User: A tryptophan sits on a loop at the binding site of this target, an RNA pyrophosphohydrolase from Rhodospirillales.

Target: MTITKFERRPYRRCVGITLFNKKGQVFVAQRLDQKENAWQMPQGGMEKTETPSEAAIRELEEEIGTADVKILAESKDWHHYDLPSYLADKIWNGRFRGQTQKWFAMEFLGEDTAIKPSDVDKPEFSEWRWVELELLPSLAISFKKAIYQSIAEEFAALANTLRANNF

Starting minibinder: DDDDEDDEDDSDRMDDKIVELFQDFMDVLEKAARKGNPLVEAAARAVEEKAYSLNFKYADDKREFMRFMRSQIRILRRQ

Folding the sequences together gives this model.
């Protein structure tokens, strides 16, 4: 079977969130169904009527239970990846060749006790923690390593600023 | 005339989870291959069992997914 269905399909638009605390550390969580390999930053699909920043705020609140944040930066580029054609043919009604992601750096303004991934309507995460930004690629599964490396490089200056302000 | 209901966003969220699971499966297989051949068989069995439980829309899709996963396992064994 050859790849026959990618010629003009768009990418499905998604957003990702690099959520910093005041110490410049980044939020990661484990998915309920894949604990041993699933430390990841929040991400999800955009709805038809949303801007990317609106989707990022909504997705964060849906996944961790709070939107007490401010946006620090938006990634310069969309990060594309293709799915195998047989999978792309069958999911999303065959409309997309893969996903593309715009990433938002945010600062968390609330208290850690407000982060309640288990209390949301459709829980996706079980455990969560703050980690150093530089560790993101080592925590990621293979398919996410490249994008997490790119995000860690792009947002490094923000992490450093937050660290300096907090000492 | 396509089926363009607003409920497609909920179906898209389920498909997003299938993509996440596919990526997790490939990660497990790649790690097993790097650690040596004996673990690849255990990883292949685990992937097949979890893939069997996935909620694919059509049975042919599940069959094609499994064929693809098995071809990746074969490639990884030949490294």
């Amino acid at each position: 079977m050859t790849i026959t269905k990618f010629e003009r399909r768009p990418y499905r638009r998604c957003v990702g969130i690099t959520l910093f605390n005041k110490k410049g550390q980044v939020f990661v969580a484990q998915r309920l169904d894949q604990k041993e390999n699933a430390w990841q930053m929040p991400q999800g699909g955009m709805e038809k009527t949303e801007t990317p920043s609106e989707a990022a705020i909504r997705e964060l609140e849906e996944e961790i239970g709070t939107a007490d944040v401010k946006i620090l930066a938006e990634s310069k580029d969309w990060h594309h990846y293709d799915l195998p054609s047989y999978l792309a043919d069958k999911i999303w009604n065959g409309r997309f060749r893969g996903q593309t992601q715009k990433w938002f750096a945010m600062e968390f303004l609330g208290e850690d006790t407000a982060i309640k991934p288990s209390d949301v309507d459709k829980p996706e995460f079980s455990e969560w923690r703050w980690v150093e930004l530089e560790l993101l690629p080592s925590l990621a599964i293979s398919f996410k390593k490249a994008i997490y490396q790119s995000i860690a490089e792009e947002f490094a200056a923000l992490a450093n600023t937050l660290r300096a302000n907090n000492f | 005339d396509d089926d363009d209901e607003d409920d497609e966003d909920d179906s898209d969220r389920m498909d997003d989870k299938i993509v996440e699971l596919f990526q997790d499966f490939m990660d497990v297989l790649e790690k097993a291959a790097r650690k040596g051949n004996p673990l690849v068989e255990a990883a292949a069995r685990a992937v097949e069992e979890k893939a069997y439980s996935l909620n694919f829309k059509y049975a042919d899709d599940k069959r094609e997914f499994m064929r693809f996963m098995r071809s990746q396992i074969r490639i990884l064994r030949r490294q």

How does the binder meet it?

Advisor: Its first helix lies against that tryptophan, W92, and reaches the target's R12, R31, Y81 and F143. All structures and outcomes here are computer predictions, untested by experiment. Each candidate is compared with the reference, the best design so far.

User: Would the binder bind better or worse after D16->L, K50->N and D61->E?

Advisor: Worse, by prediction. In the reference, D16 forms a salt bridge with target R12 and a hydrogen bond with W92. Leucine can make neither, a plausible cost, but the swaps come together and the candidate's placement is uncertain.

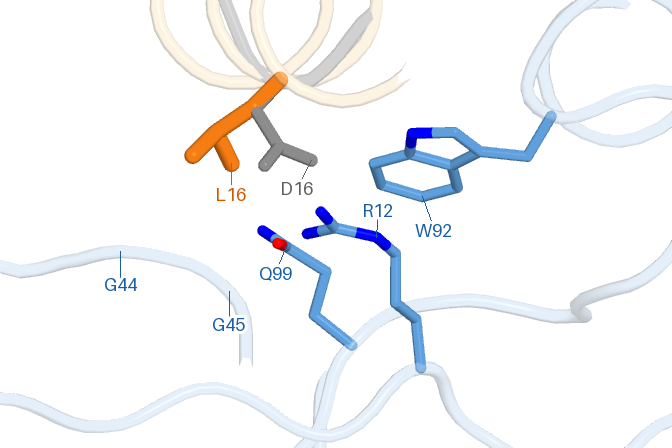
D16->L near target R12 and W92, with the old side chain gray, the new one orange and target residues blue. The close-ups each come from a single predicted structure, whose polar contacts are dashed; only those that persist from model to model count as bonds in the text.

User: Does Q23->M make the association less stable?

Advisor: Yes, it is predicted to. Q23, on the first helix, rests against target Y81 and F143. Methionine cannot be placed reliably, so the contacts leave the loss unexplained.

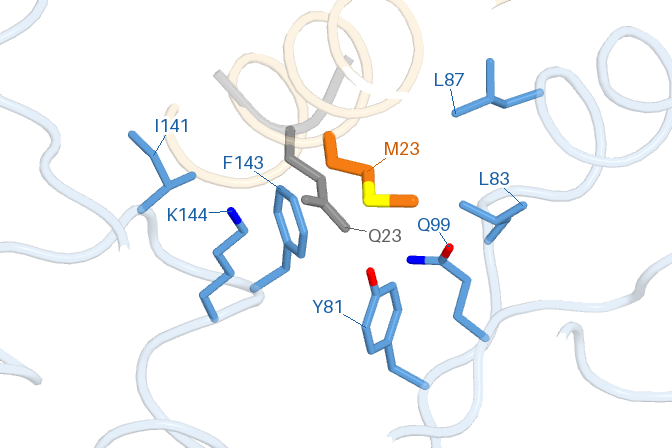
Q23->M beside target Y81 and F143.

User: How would binding shift with F68->M?

Advisor: It is not expected to shift. F68, on the third helix, lies against target P84 and Y86. Methionine keeps the hydrophobic character, though its position is unresolved.

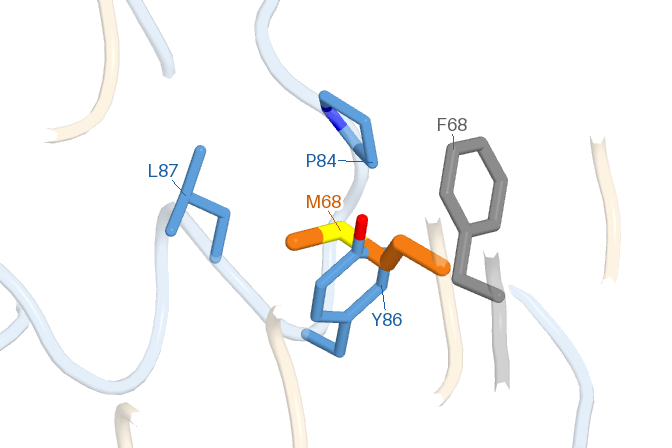
F68->M overlaid on the earlier pose, near target P84, Y86 and L87.

User: Is binding better or worse after F22->L?

Advisor: Neither, the model suggests. F22, on the first helix, covers target P84 and L87. Leucine may serve this nonpolar patch similarly, but the docking is unclear.

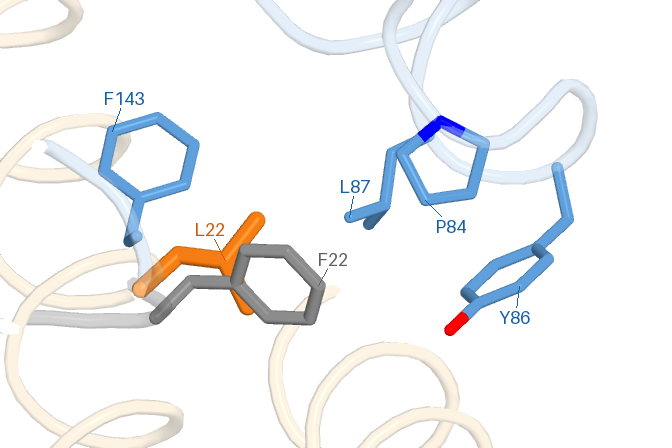
F22->L beside target P84 and L87.

User: Do D4->Y and D12->E destabilize the association?

Advisor: No, computed stability is about the same. Position 4 stays free of lasting contact. Binder E12 keeps the salt bridge to target R12 but gives up R95 and W92, apparently at little cost.

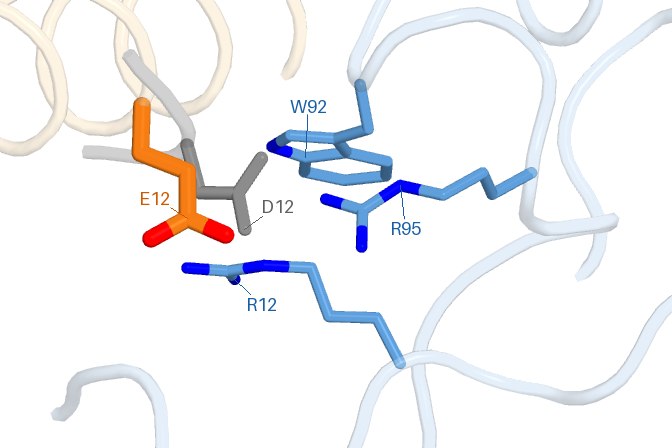
D12->E with target R12, W92 and R95.

User: How would binding respond to D9->N?

Advisor: Predicted binding holds steady. Neither side chain, early in the first helix, engages the target consistently, so the charge seems dispensable here.

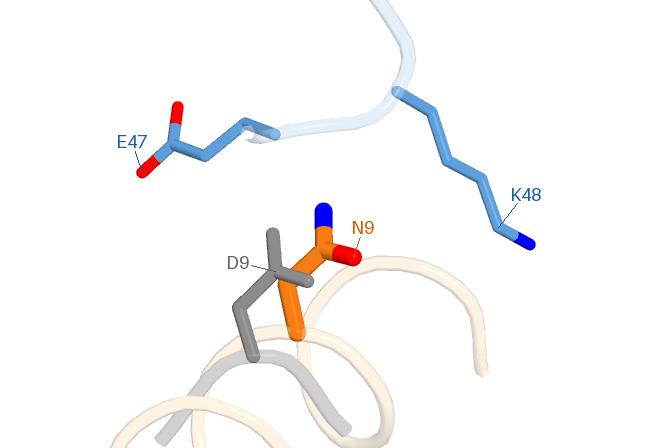
D9->N with target E47 and K48.

User: Would D15->F with K50->R bind better or worse?

Advisor: Neither, it is modelled as similar. D15 leans on target I91 and W92 and hydrogen-bonds to the W92 backbone, while K50, on the second helix, has no lasting partner. Phenylalanine cannot form that bond, and the new arrangement is uncertain.

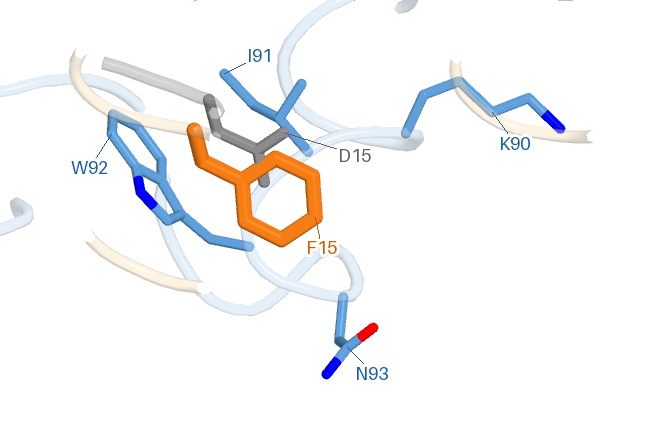
D15->F near target I91 and W92.

User: Do D12->N, R13->P and D15->N make the complex less stable?

Advisor: No, predicted stability is similar. The swaps remove charges that pair binder D12 with target R12 and R95, and binder R13 with target E59 and E62. With no dependable pose, the tolerance is unexplained.

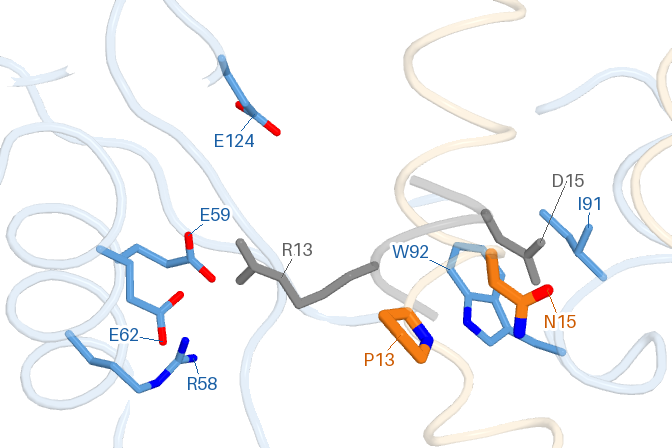
D15->N and R13->P with target E59, E62, I91 and W92.

User: How would binding shift with D61->Q?

Advisor: Probably not at all, by prediction. D61, on the third helix, only grazes target K90, so there may be little to lose. Glutamine's contacts are unresolved.

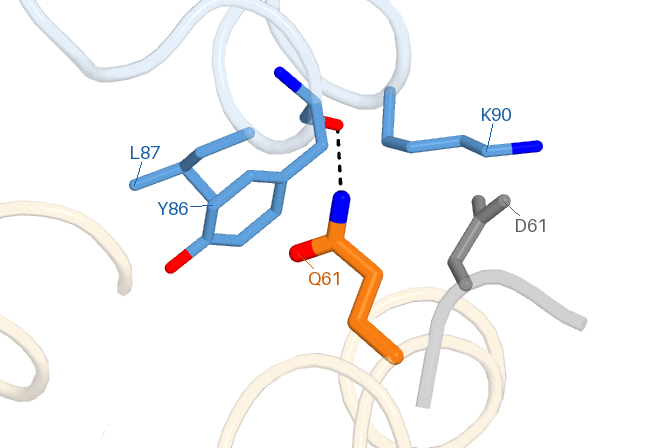
D61->Q near target K90.

User: Is binding better or worse after D12->T?

Advisor: Neither is expected. Neutral threonine loses the salt bridges to target R12 and R95 and just brushes R12 and W92. This suggests the position needs no charge.

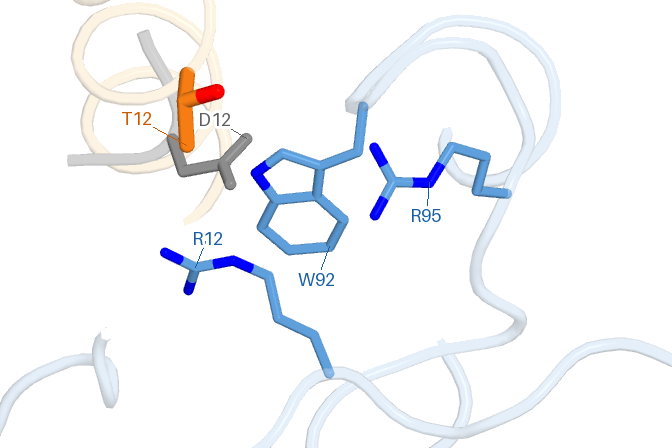
D12->T with target R12, W92 and R95.

User: Do F25->Y and V28->P make the association less stable?

Advisor: No, it is predicted to become more stable. F25 only skims target Q34, whereas tyrosine, with its added hydroxyl, hydrogen-bonds to Q34 and E36. P28 lightly meets target S142, where valine had no steady partner. The binder also repositions, and D27 loses contact with target I141. The new hydrogen bonds may help, but neither swap is isolated. Both enter the reference.

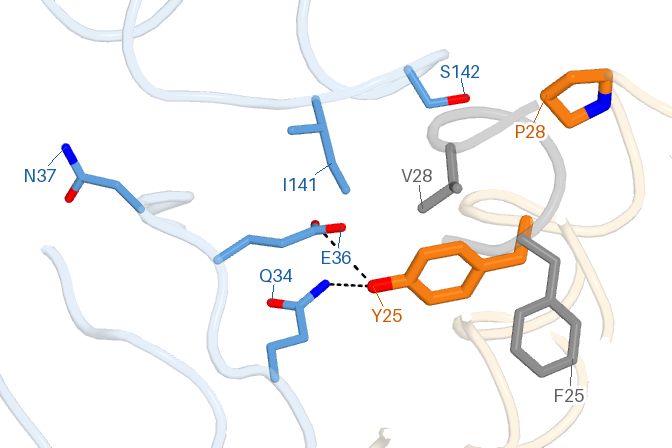
F25->Y and V28->P with target Q34, E36 and S142.

User: How would binding shift with F22->Q, R34->M and K50->T?

Advisor: The model expects it to weaken. F22 now lies on target L83, P84 and L87, K50 pairs with target E36, and R34 has no regular contact. A polar amide on that greasy patch could hurt, though the pose is unreliable and the swaps are inseparable.

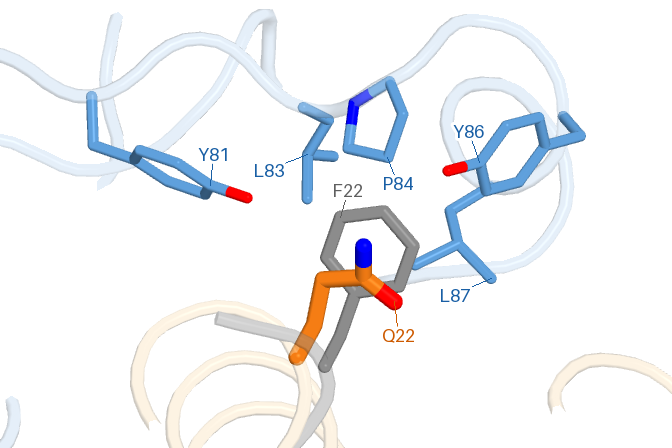
F22->Q beside target L83, P84 and L87.

User: Would the binder bind better or worse after F68->I?

Advisor: Better, by prediction. F68 rests on target L87, while the smaller, branched isoleucine rests on K90. Binder V19 also trades target L83 for Y81. Since methionine made no difference earlier, shape or the changed background may matter more than simply losing the ring. I68 joins the reference.

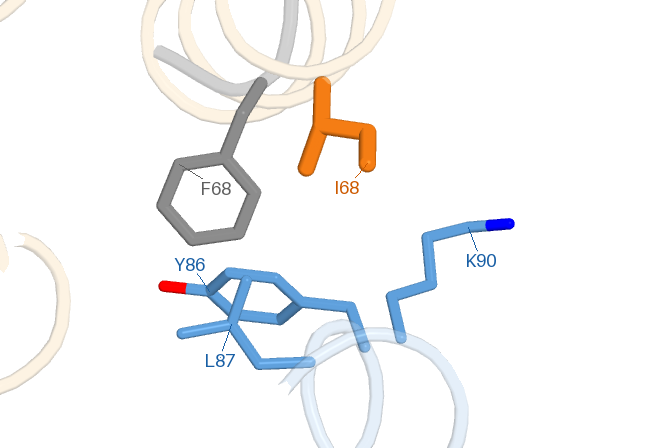
F68->I near target L87 and K90, with the old binder overlaid on the new pose.

User: Do K17->E, F22->I and Y25->H destabilize the complex?

Advisor: Yes, computed stability falls sharply. In the reference, K17 grazes target E124, F22 contacts Y86 and L87, and Y25 touches I141 and hydrogen-bonds to E36. Charge repulsion at 17 or poorer fit at 22 and 25 could contribute, but no trustworthy pose tells them apart.

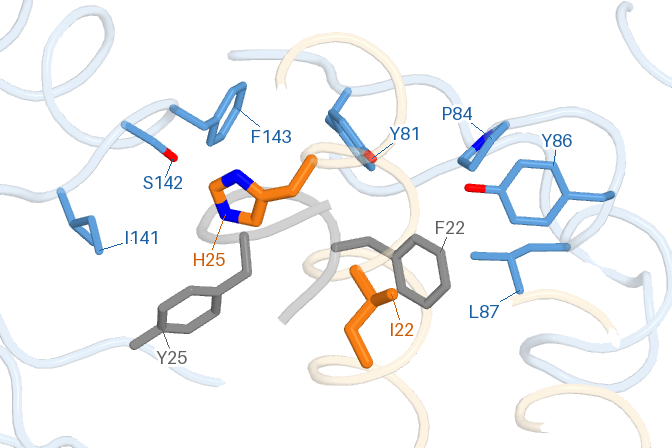
Y25->H and F22->I overlaid on the earlier pose, with target Y86, L87 and I141.

User: How would binding shift with D15->N, Q23->M and K50->L?

Advisor: It is predicted to strengthen. N15 stays against target I91 and W92 without the backbone hydrogen bond. M23 stays on target Y81 and F143, while the position's hydrogen bonds to Q99 and S142 disappear. L50 lets go of target D33 and E36, and the binder shifts. Methionine suits aromatic neighbors, yet Q23->M alone fared worse earlier, so context probably matters. All three are carried forward.

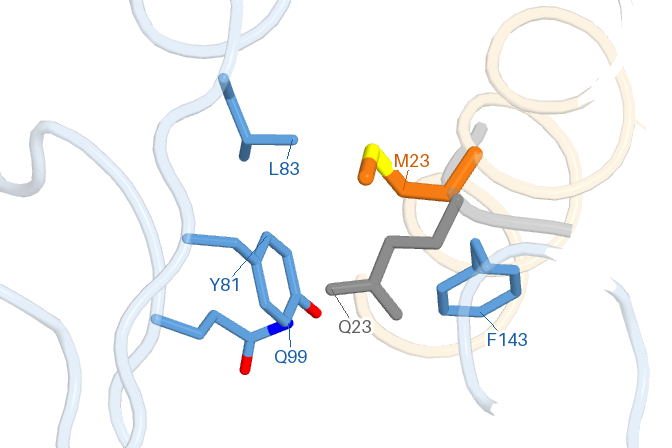
Q23->M with target Y81, Q99 and F143.

User: Is binding better or worse after E20->D?

Advisor: Better, according to the model. Binder E20 forms salt bridges with target R31 and K144 and touches F143. The shorter aspartate pairs with R31 alone and nestles against it. Meanwhile binder F22 gains target L83 and F143, and V47 gains Y86, so the shorter reach may let the helices seat more closely. D20 enters the reference.

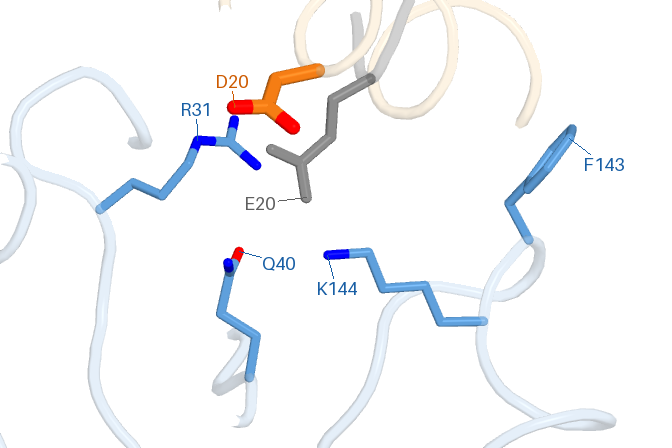
E20->D with target R31, F143 and K144.

User: Do F22->H and D27->E make the association less stable?

Advisor: Yes, far less stable in the prediction. H22 keeps target P84 and L87 and hydrogen-bonds to Y81, but loses L83 and F143. The longer E27 loses aspartate's hydrogen bond to target S142. The binder moves, and its second helix pulls away from target Y86. Either swap could be responsible.

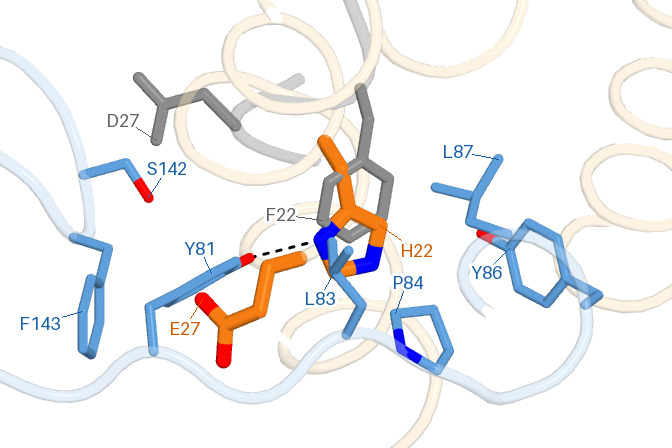
F22->H and D27->E with target Y81, L83, S142 and F143.

User: Which design comes out best, and what does this target want?

Advisor: The best carries D15->N, E20->D, Q23->M, F25->Y, V28->P, K50->L and F68->I. It is predicted to bind far better than the start, with a confidently modelled interface.

Best design: DDDDEDDEDDSDRMNDKIVDLFMDYMDPLEKAARKGNPLVEAAARAVEELAYSLNFKYADDKREFMRIMRSQIRILRRQ

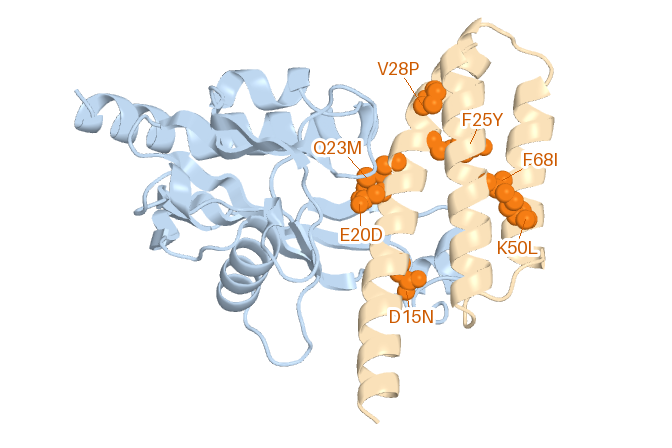
The final complex, target pale blue and binder pale orange, with changed side chains as orange spheres.

The predictions favor a hydrophobic center on the first helix. Binder I18, V19 and F22 cover the patch formed by target L83, P84, L87, I91 and W92, and in this background M23 lies against Y81 and F143.

Around that center they favor short acidic side chains: binder D16 toward target R12, D20 and D24 toward R31, and D27 hydrogen-bonding to S142. The second helix adds V47, A51 and Y52 against target Y86, and on the third, R70 and R77 pair with target D33 and E36. Several of these positions are never varied, so their support is structural only. Y25, P28 and I68 arrive in improved candidates but are not prominent in the final interface.

Binder positions 4, 9 and 12 appear tolerant in the starting background. The predictions argue against a polar residue at 22, removing the acid at 16 or lengthening it at 27, though each of those warnings comes from combined swaps.